The target is Ala-tRNA(Pro) hydrolase from Novosphingobium.

Target sequence: MNSEQALLADLDSAGVVFAVHEHIAVATVEDSAEVTGHIPGYHTKNLFLKDKAGRYWLVTMPGEERADLRFIASRLGAGRFSFGKPEAMKELLGVTPGAVTPLAAFNDRAGKVTVVLDAAFAPDGTINVHPLRNTATLSLRTTDLVAALERWGHAPLVLSLQPED

Starting minibinder sequence: METNKAYFKKTGKREFLIIQFDYLPVKYRSVPGGSIIIPVKNKKDFYKTAKIYQKKYNFKIIN

This is the structural model for those sequences.
């Protein structure tokens, strides 16, 4: 059973209702809007980050919002962020660039990565995230995503990642 | 009983075949539990492509 099959089996066995949307690879914001924009629910961007202390973070925020890494680091009490390298991404999360997703915490058995979700995602809303590949999008309730992350030992930090206007 | 359906969708300059399935638990399906989104060149290509996918999946073409 490959990693995606194991992930989906875990969600199914927990009684999570989810939908899978198969599509061509999405690499840019324009591609995502054109290819997957009709899918209901929150669209996300997902950042695999490393702070100055060498800690790894997996941050999910609304796809339409600009990521202010200095602001986010400040909110998390973290040092300056850089993007995690593809090698670390594959080792810790089992995904390649373009397929970053909070669901990749399923593969972080050692608990090396801290998961962060923007508070903008309402618990009763639907959130769209990659199922470990960028040729599909998985839709599920935000509360079900949080519960799965908790079950995997990755209780997420939930806080606003947007500067106040 | 609800019927899976396929329809043509234009978004920006791109054109798609969208095959929409009912939400069902994954273990009870021979098909994806949401949709399949396939780029097509035009409406003629949409119908040709939809007929190819009907060999594998049960759905009605609408439009």
């Amino acid at each position: 059973m490959n990693s995606e099959q194991a992930l989906l089996a875990d969600l199914d066995s927990a009684g999570v209702v989810f939908a899978v949307h198969e599509h061509i690879a999405v690499a840019t914001v324009e591609d995502s809007a054109e290819v997957t924009g009709h899918i209901p629910g929150y669209h996300t961007k997902n950042l695999f980050l490393k702070d100055k202390a060498g800690r790894y973070w997996l941050v999910t925020m609304p796809g339409e919002e600009r990521a202010d890494l200095r602001f986010i680091a400040s909110r998390l009490g973290a040092g300056r962020f850089s993007f995690g390298k593809p090698e670390a991404m594959k080792e810790l999360l089992g995904v390649t660039p373009g397929a970053v997703t909070p669901l990749a915490a399923f593969n972080d058995r050692a608990g090396k990565v801290t998961v962060v979700l923007d508070a903008a995602f309402a618990p009763d809303g639907t959130i769209n995230v990659h199922p470990l590949r960028n040729t599909a999008t998985l839709s599920l309730r935000t509360t079900d995503l949080v519960a799965a992350l908790e079950r995997w030992g990755h209780a997420p930090l939930v806080l606003s990642l947007q500067p106040e206007d | 009983m609800e019927t899976n359906k396929a329809y043509f969708k234009k978004t920006g300059k791109r054109e798609f075949l969208i095959i929409q399935f009912d939400y069902l638990p994954v273990k009870y399906r021979s098909v994806p539990g949401g949709s399949i989104i396939i780029p097509v060149k035009n409406k003629k290509d949409f119908y040709k492509t939809a007929k190819i996918y009907q060999k594998k999946y049960n759905f009605k073409i609408i439009n």

All structures and binding outcomes here are computed predictions, and none has been measured in the laboratory.

## Round 1: F16S

The binder's F16, on its second strand, rests against target E34 and V35. F16S trades its aromatic ring for a small polar side chain.

The variant underperforms badly in silico, so the starting design remains the parent, the design on which the next mutation is made. No reliable binding pose emerges. A likely reason is that serine cannot provide the nonpolar cover that suits target V35.

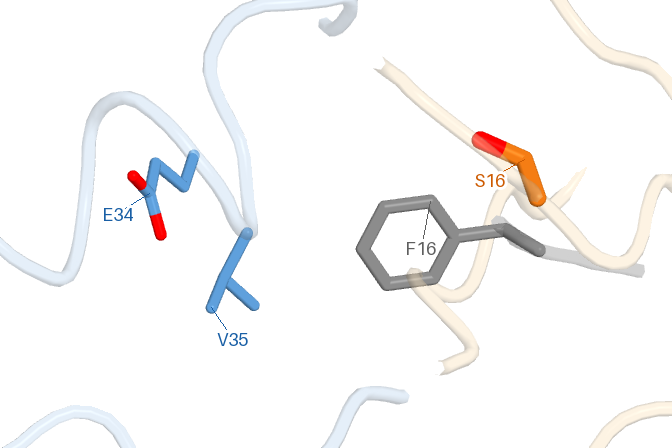
F16S beside target E34 and V35, with the old side chain in gray, the new one in orange and target residues in blue. Only one of the repeated predictions is pictured each time, with dashes for its possible hydrogen bonds; a bond that most other predictions lack is treated as absent in the text.

## Round 2: I18Q/Y23K

Binder I18, on the second strand, lies against target H38, while binder Y23, on the third, meets target A19. I18Q/Y23K puts flexible, hydrophilic side chains at both positions.

Predicted affinity falls, and the parent stays. Q18 hydrogen-bonds to target H38, but K23 finds no lasting partner. The new bond may not repay the lost packing, although the effects of the two mutations cannot be separated.

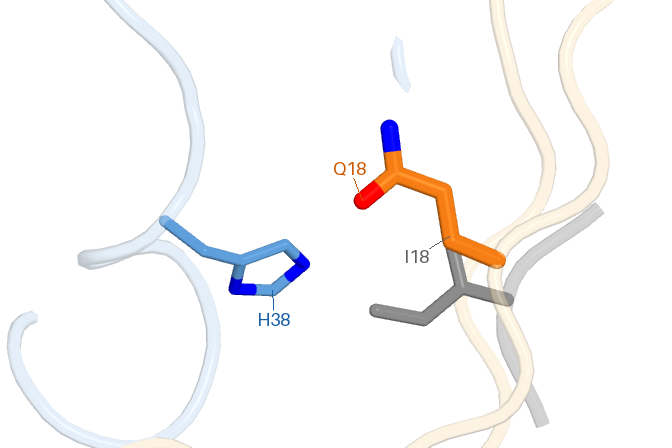
I18Q next to target H38.

## Round 3: G34Y/S35E

G34Y/S35E enlarges neighboring residues on the binder's fifth strand. G34 only grazes target A19, V20 and H21. S35 makes backbone-to-backbone hydrogen bonds with target V20 and E22, as paired strands do, and also hydrogen-bonds to target H21.

The result is a predicted loss, and both mutations are dropped. The variant cannot be placed on the target with confidence. Added bulk at either position could keep the strands from pairing.

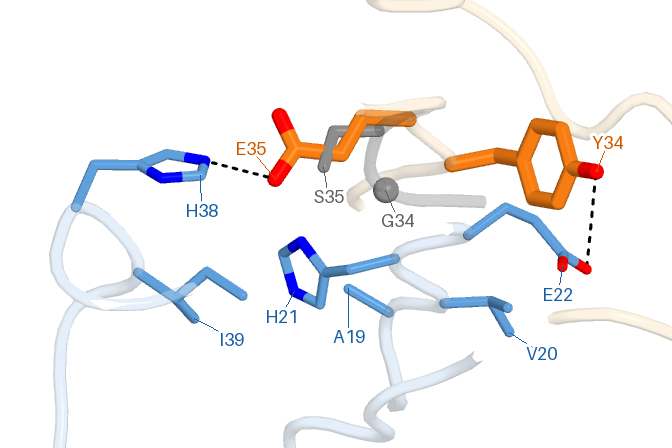
G34Y/S35E with target A19, V20, H21, E22, H38 and I39.

## Round 4: F16L

F16L returns to the binder ring that sits against target E34 and V35, this time substituting a smaller side chain that is still hydrophobic.

The modelled interaction gets stronger, and this variant becomes the parent. L16 itself only brushes target E34, V35 and H38, but contacts appear nearby: binder K9 settles against target H38, and binder T11 and the backbone of G12 hydrogen-bond to target E34. Leucine plausibly keeps the nonpolar character that serine lacks while leaving room for its neighbors to approach the target helix.

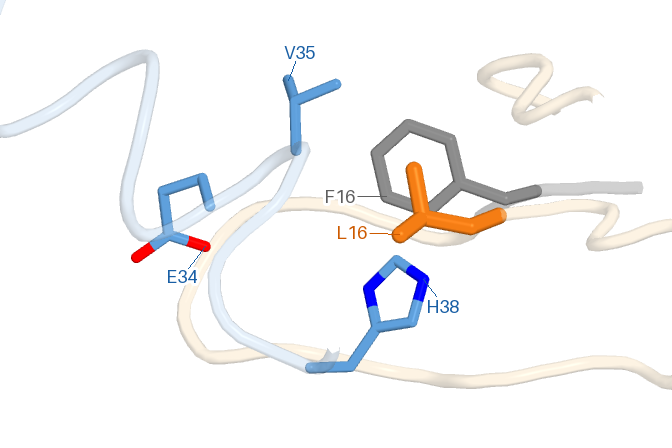
F16L near target E34, V35 and H38.

## Round 5: L24F

On the binder's third strand, L24 contacts target V20. L24F replaces it with a larger, flat aromatic side chain.

Predicted affinity rises, so L24F joins F16L in the parent. F24 reaches target E22 as well as V20. Elsewhere, binder G33 gains a backbone hydrogen bond with target V20, while binder Y28 loses contact with target L8. The ring probably covers more of the target strand and may help the strand pairing extend.

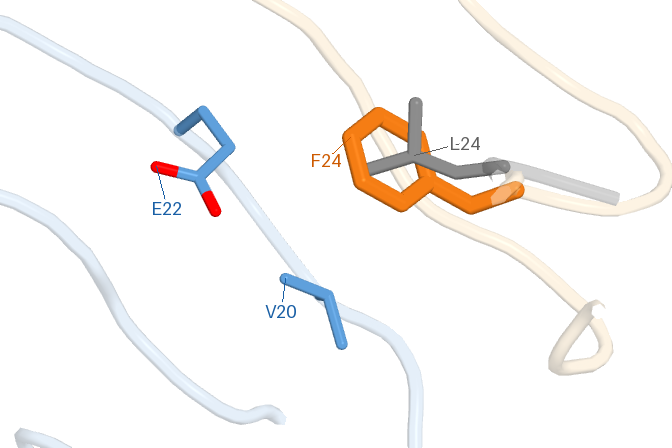
L24F alongside target V20 and E22.

## Round 6: N58D

Binder N58 lies in a loop and has no consistent contact with the target. N58D turns its amide into a negatively charged group of similar size.

Predicted affinity is essentially unchanged, and the mutation is not kept. D58 has no steady partner either, which probably explains the indifference. Binder L16 now rests more firmly on target V35, without evident benefit.

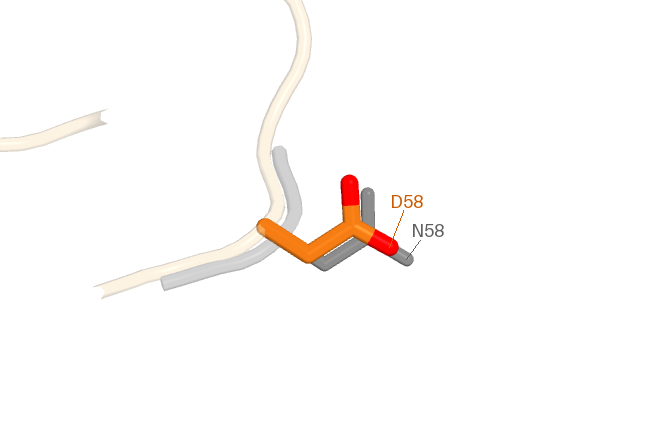
N58D, with no target residue close enough to be drawn.

## Round 7: P32K/S35T

Binder P32, on the fourth strand, lightly touches target V17, F18 and A19, and binder S35 bonds with target V20, H21 and E22. P32K/S35T swaps the rigid proline for lysine and adds a methyl group at position 35.

This pair underperforms the parent in silico and is set aside. T35 keeps serine's hydrogen bonds, K32 skims target F18 and A19, and binder R29 loses its packing against target D12. Removing proline may loosen the local backbone, or threonine's branch may fit poorly; this round cannot distinguish the two.

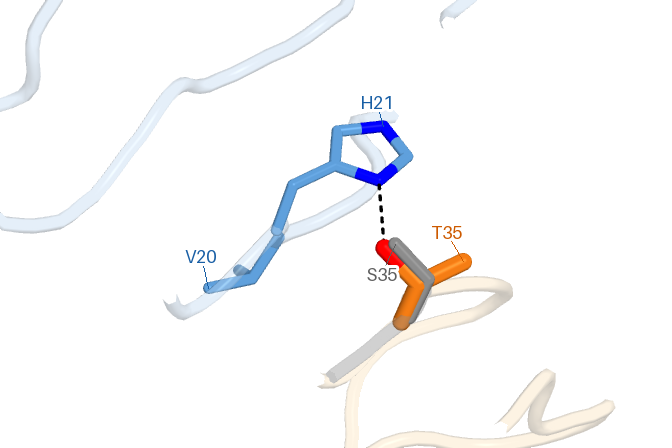
S35T beside target V20 and H21.

## Round 8: K9T/F24Y

K9, on the binder's first strand, leans on target H38, while binder F24 covers target V20 and E22. K9T/F24Y shortens the former and adds a hydroxyl to the latter.

A large predicted loss follows, leaving the parent in place. Y24 keeps the same partners, but T9 no longer holds contact with the target. Binder T11 and K13 lose hydrogen bonds to target E34, and binder G33 loses its bond to target V20, although binder R14 gains a salt bridge to target E34. Threonine may be too short to reach target H38, but the tyrosine could share the blame.

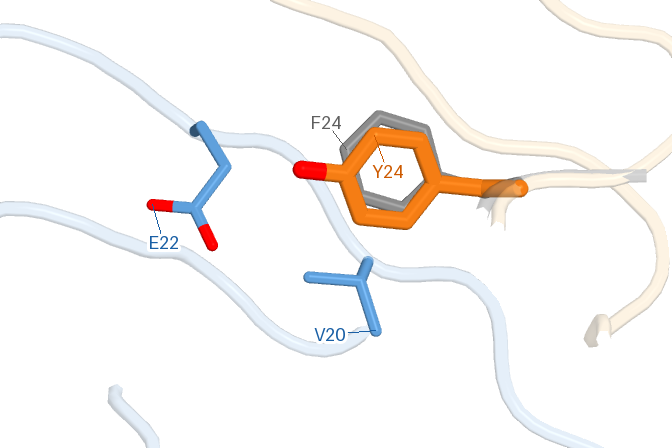
F24Y with target V20 and E22.

## Round 9: K13N/S35M

K13, in a binder loop, hydrogen-bonds through its backbone to target E34, and binder S35 pairs with the target strand from V20 to E22. K13N/S35M removes a positive charge from the loop and puts a long nonpolar side chain on the strand.

The modelled interaction gets much weaker, and neither mutation is kept. There is no dependable pose to inspect. Methionine may crowd the space around serine, though a cost from K13N cannot be excluded.

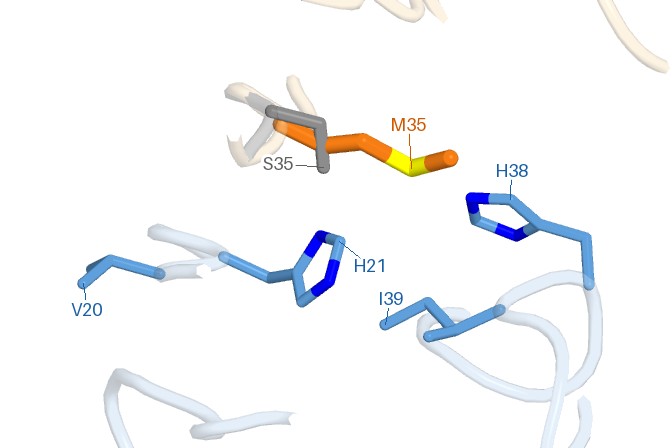
S35M, laid onto the parent's pose, among target V20, H21, H38 and I39.

## Round 10: S35L

S35L changes only the binder serine that bonds with target V20, H21 and E22. Leucine is larger, branched and has no hydroxyl.

Predicted affinity falls steeply, so the parent keeps its serine. The variant has no trustworthy pose, but here the loss belongs to position 35 alone. Extra bulk, the missing hydroxyl or both are likely causes.

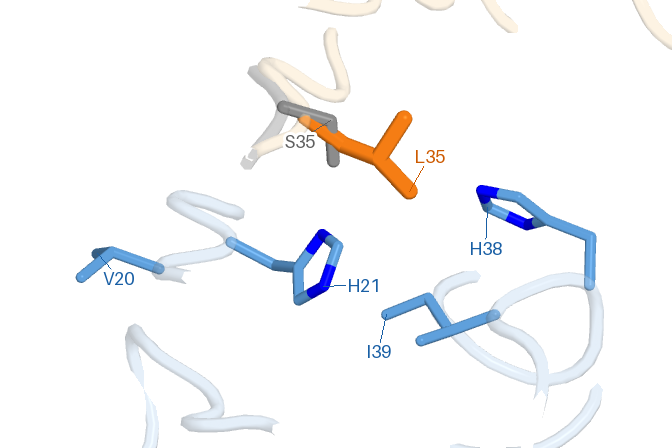
S35L, superimposed on the parent's pose, with target V20, H21, H38 and I39.

## Round 11: S35H

Binder S35, with its hydrogen bonds to target V20, H21 and E22, now becomes histidine. S35H adds size while keeping a side chain able to hydrogen-bond.

In silico, the variant underperforms by a wide margin and is discarded. H35 preserves the backbone pairing and both bonds to and presses against target H21. Binder P32 gains contact with target V17, but binder I37 loses contact with target I39. The ring seems to fit at the expense of a neighbor's packing, so polarity alone does not appear to be enough here.

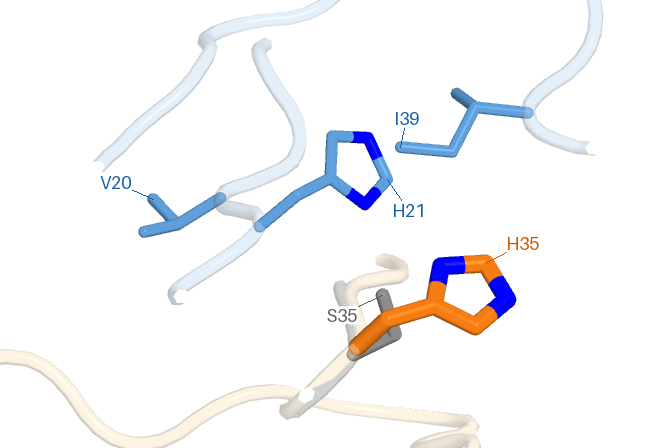
S35H near target V20, H21 and I39.

## Round 12: I37Y

Binder I37 continues the fifth strand's backbone pairing with target E22, and its side chain nestles among target H23, H38 and I39. I37Y introduces a longer, aromatic side chain with a polar tip.

The predicted loss is large, and the parent is unchanged. No convincing bound arrangement is found. The recess that accommodates isoleucine is probably too tight for tyrosine.

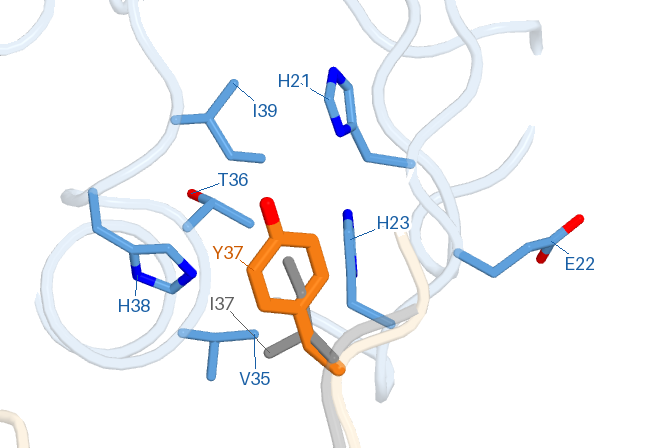
I37Y surrounded by target H21, E22, H23, V35, T36, H38 and I39.

## Round 13: T11D

T11, on the binder's first strand, sits against target E34 and hydrogen-bonds with it, including to its backbone. T11D puts a carboxylate in place of the hydroxyl-bearing side chain.

Predicted affinity falls sharply, and T11D is dropped. The pose becomes uncertain, but chemistry suggests a reason: charged aspartate cannot donate a hydrogen bond as threonine does, and it should repel target E34.

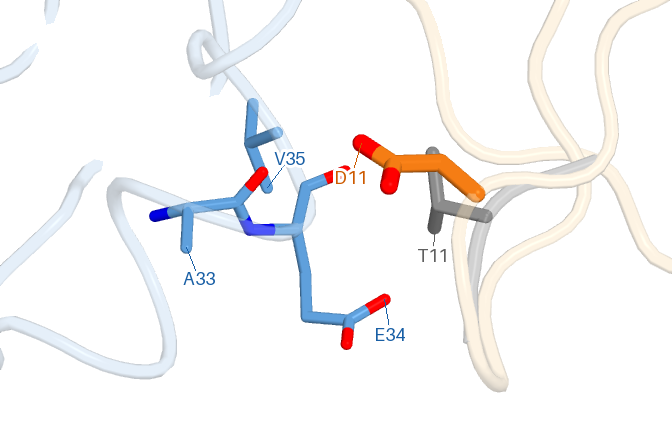
T11D, laid onto the parent's pose, beside target A33, E34 and V35.

## Round 14: K9E

Binder K9 lies along target H38. K9E reverses its charge and shortens it somewhat.

The modelled interaction becomes far weaker, so the parent stands. E9 makes only glancing contact with target H38, and binder T11 and K13 lose hydrogen bonds to target E34. As in round 8, binder R14 gains a salt bridge to that glutamate. The shared pattern suggests that packing on target H38 helps position this part of the binder, and a negative charge near target E34 may add to the cost.

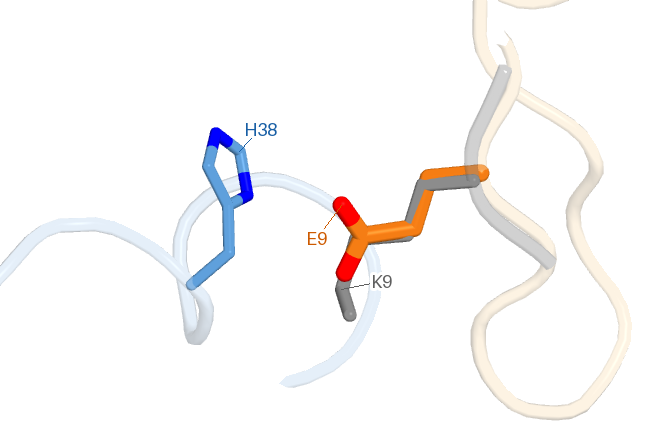
K9E next to target H38.

## Round 15: Y7L/I18L

Binder Y7, on the first strand, just reaches target H38, while binder I18 rests directly on it. Y7L/I18L makes both leucine.

This variant underperforms heavily in silico and is not carried forward. L7 has no stable target contact, L18 still meets target H38, and the backbone bond between binder G33 and target V20 disappears. These modest changes do not clearly explain so large a loss, and neither mutation can be singled out.

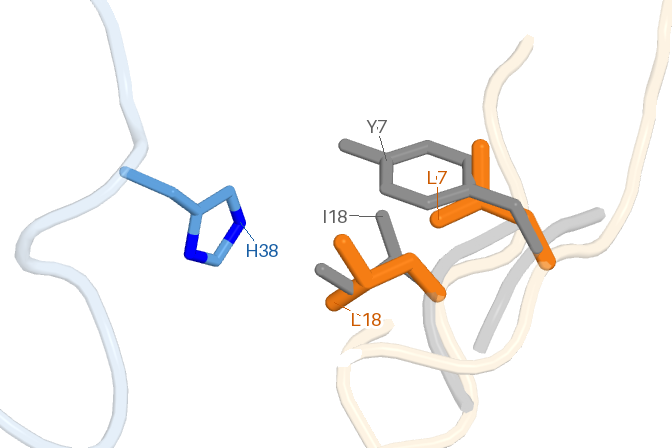
Y7L/I18L around target H38.

## Round 16: S35E

S35E, seen earlier together with G34Y, is now made alone. It replaces the binder serine bonded to target V20, H21 and E22 with a longer, acidic residue.

The outcome is a large predicted loss, and serine stays. E35 keeps the backbone pairing and hydrogen-bonds to target H38, but now merely rests against target H21. Binder G33 loses its bond to target V20, and binder I37 parts from target I39. As with histidine, a larger side chain appears to disturb the contacts around it.

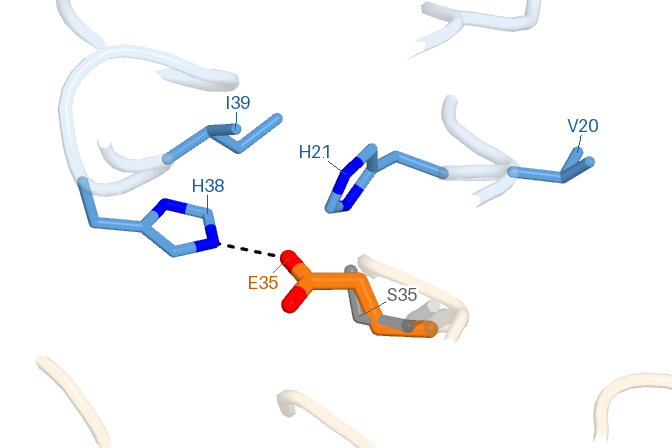
S35E among target V20, H21, H38 and I39.

## Round 17: K9L/T11S

On the binder's first strand, K9 contacts target H38 and T11 hydrogen-bonds to target E34. K9L/T11S makes the former nonpolar and trims a methyl group from the latter.

The variant outperforms the parent in silico and takes its place. L9 maintains the packing on target H38. S11 still touches target E34 and bonds to its backbone, though threonine's other hydrogen bond there is gone, and binder R14 gains a salt bridge to target E34. That bridge also appears in rounds 8 and 14, so it is unlikely to explain the gain alone. Position 9 seems to need hydrocarbon contact more than positive charge, but the credit cannot be divided between the mutations.

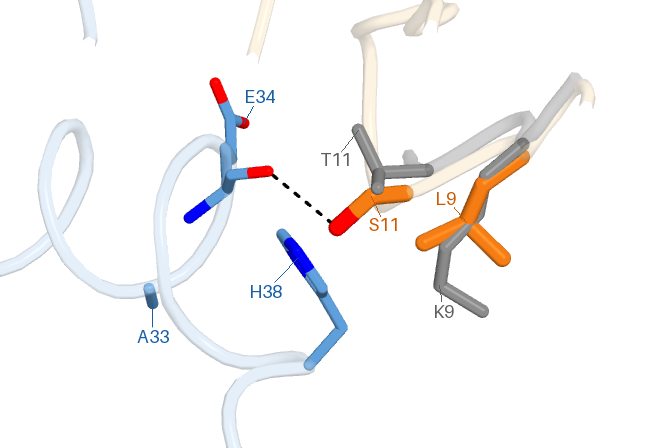
K9L/T11S with target A33, E34 and H38.

## Round 18: R14E/P39I

R14, on the binder's second strand, forms salt bridges with target D31 and E34 and lies against E34 and V35. Binder P39, on the fifth strand, touches target I24. R14E/P39I reverses the arginine's charge and replaces the proline with a branched hydrophobic residue.

Predicted affinity falls a long way, and the parent is retained. I39 of the binder still contacts target I24. E14 still touches target E34, but the salt bridges are gone and like charges now sit close together. Repulsion is a plausible cause, although P39I is not tested separately.

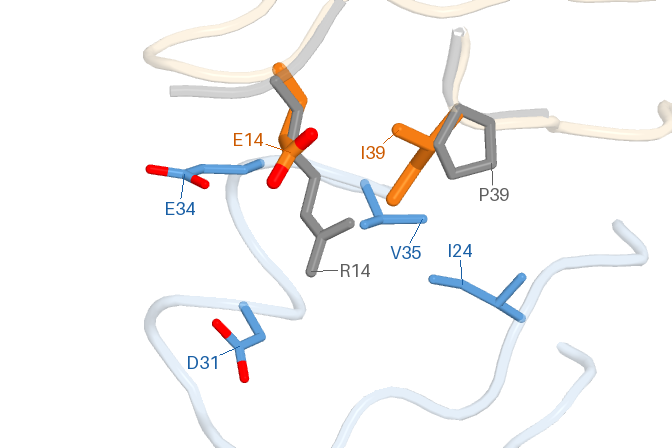
R14E/P39I with target I24, D31, E34 and V35.

## The resulting design

The best design is the parent from round 17, carrying K9L/T11S/F16L/L24F. It far outperforms the starting design in silico, and its interface is predicted with confidence.

Final sequence: METNKAYFLKSGKRELLIIQFDYFPVKYRSVPGGSIIIPVKNKKDFYKTAKIYQKKYNFKIIN

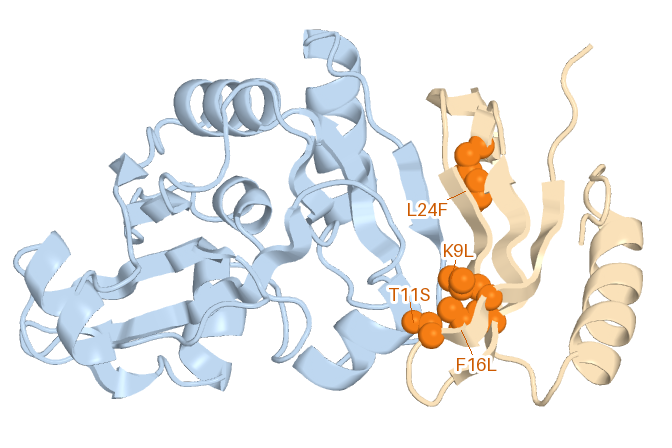
The whole final complex, with the target in pale blue, the binder in pale orange and side chains that differ from the start as orange spheres.

## What this target wants from a binder

The predictions favor a binder that pairs its backbone with target V20 and E22, here through G33, S35 and I37. Position 35 does best as a small serine able to hydrogen-bond to target H21: leucine, histidine and glutamate each bring a large predicted loss. Position 37 favors isoleucine over the bulkier tyrosine, tucked among target H23, V35, H38 and I39. Beside the paired strands, phenylalanine at binder position 24 is preferred to leucine for covering target V20 and E22. Binder R29, V31 and P39 add contacts with target D12, F18 and I24, respectively, though their individual value is untested.

Around target E34, V35 and H38, the predictions favor aliphatic side chains of moderate size, as in binder L9, L16 and I18. The evidence is cleanest at position 16, since support for L9 and I18 rests on paired mutations. The acidic target residues D31 and E34 appear best served by a small hydroxyl side chain at binder position 11 and a positive arginine at 14.

The changes to avoid, by these predictions, are acidic residues at binder positions 9, 11 and probably 14, a small polar residue at 16, and added bulk at 35 or 37, even when the larger side chain makes new contacts of its own.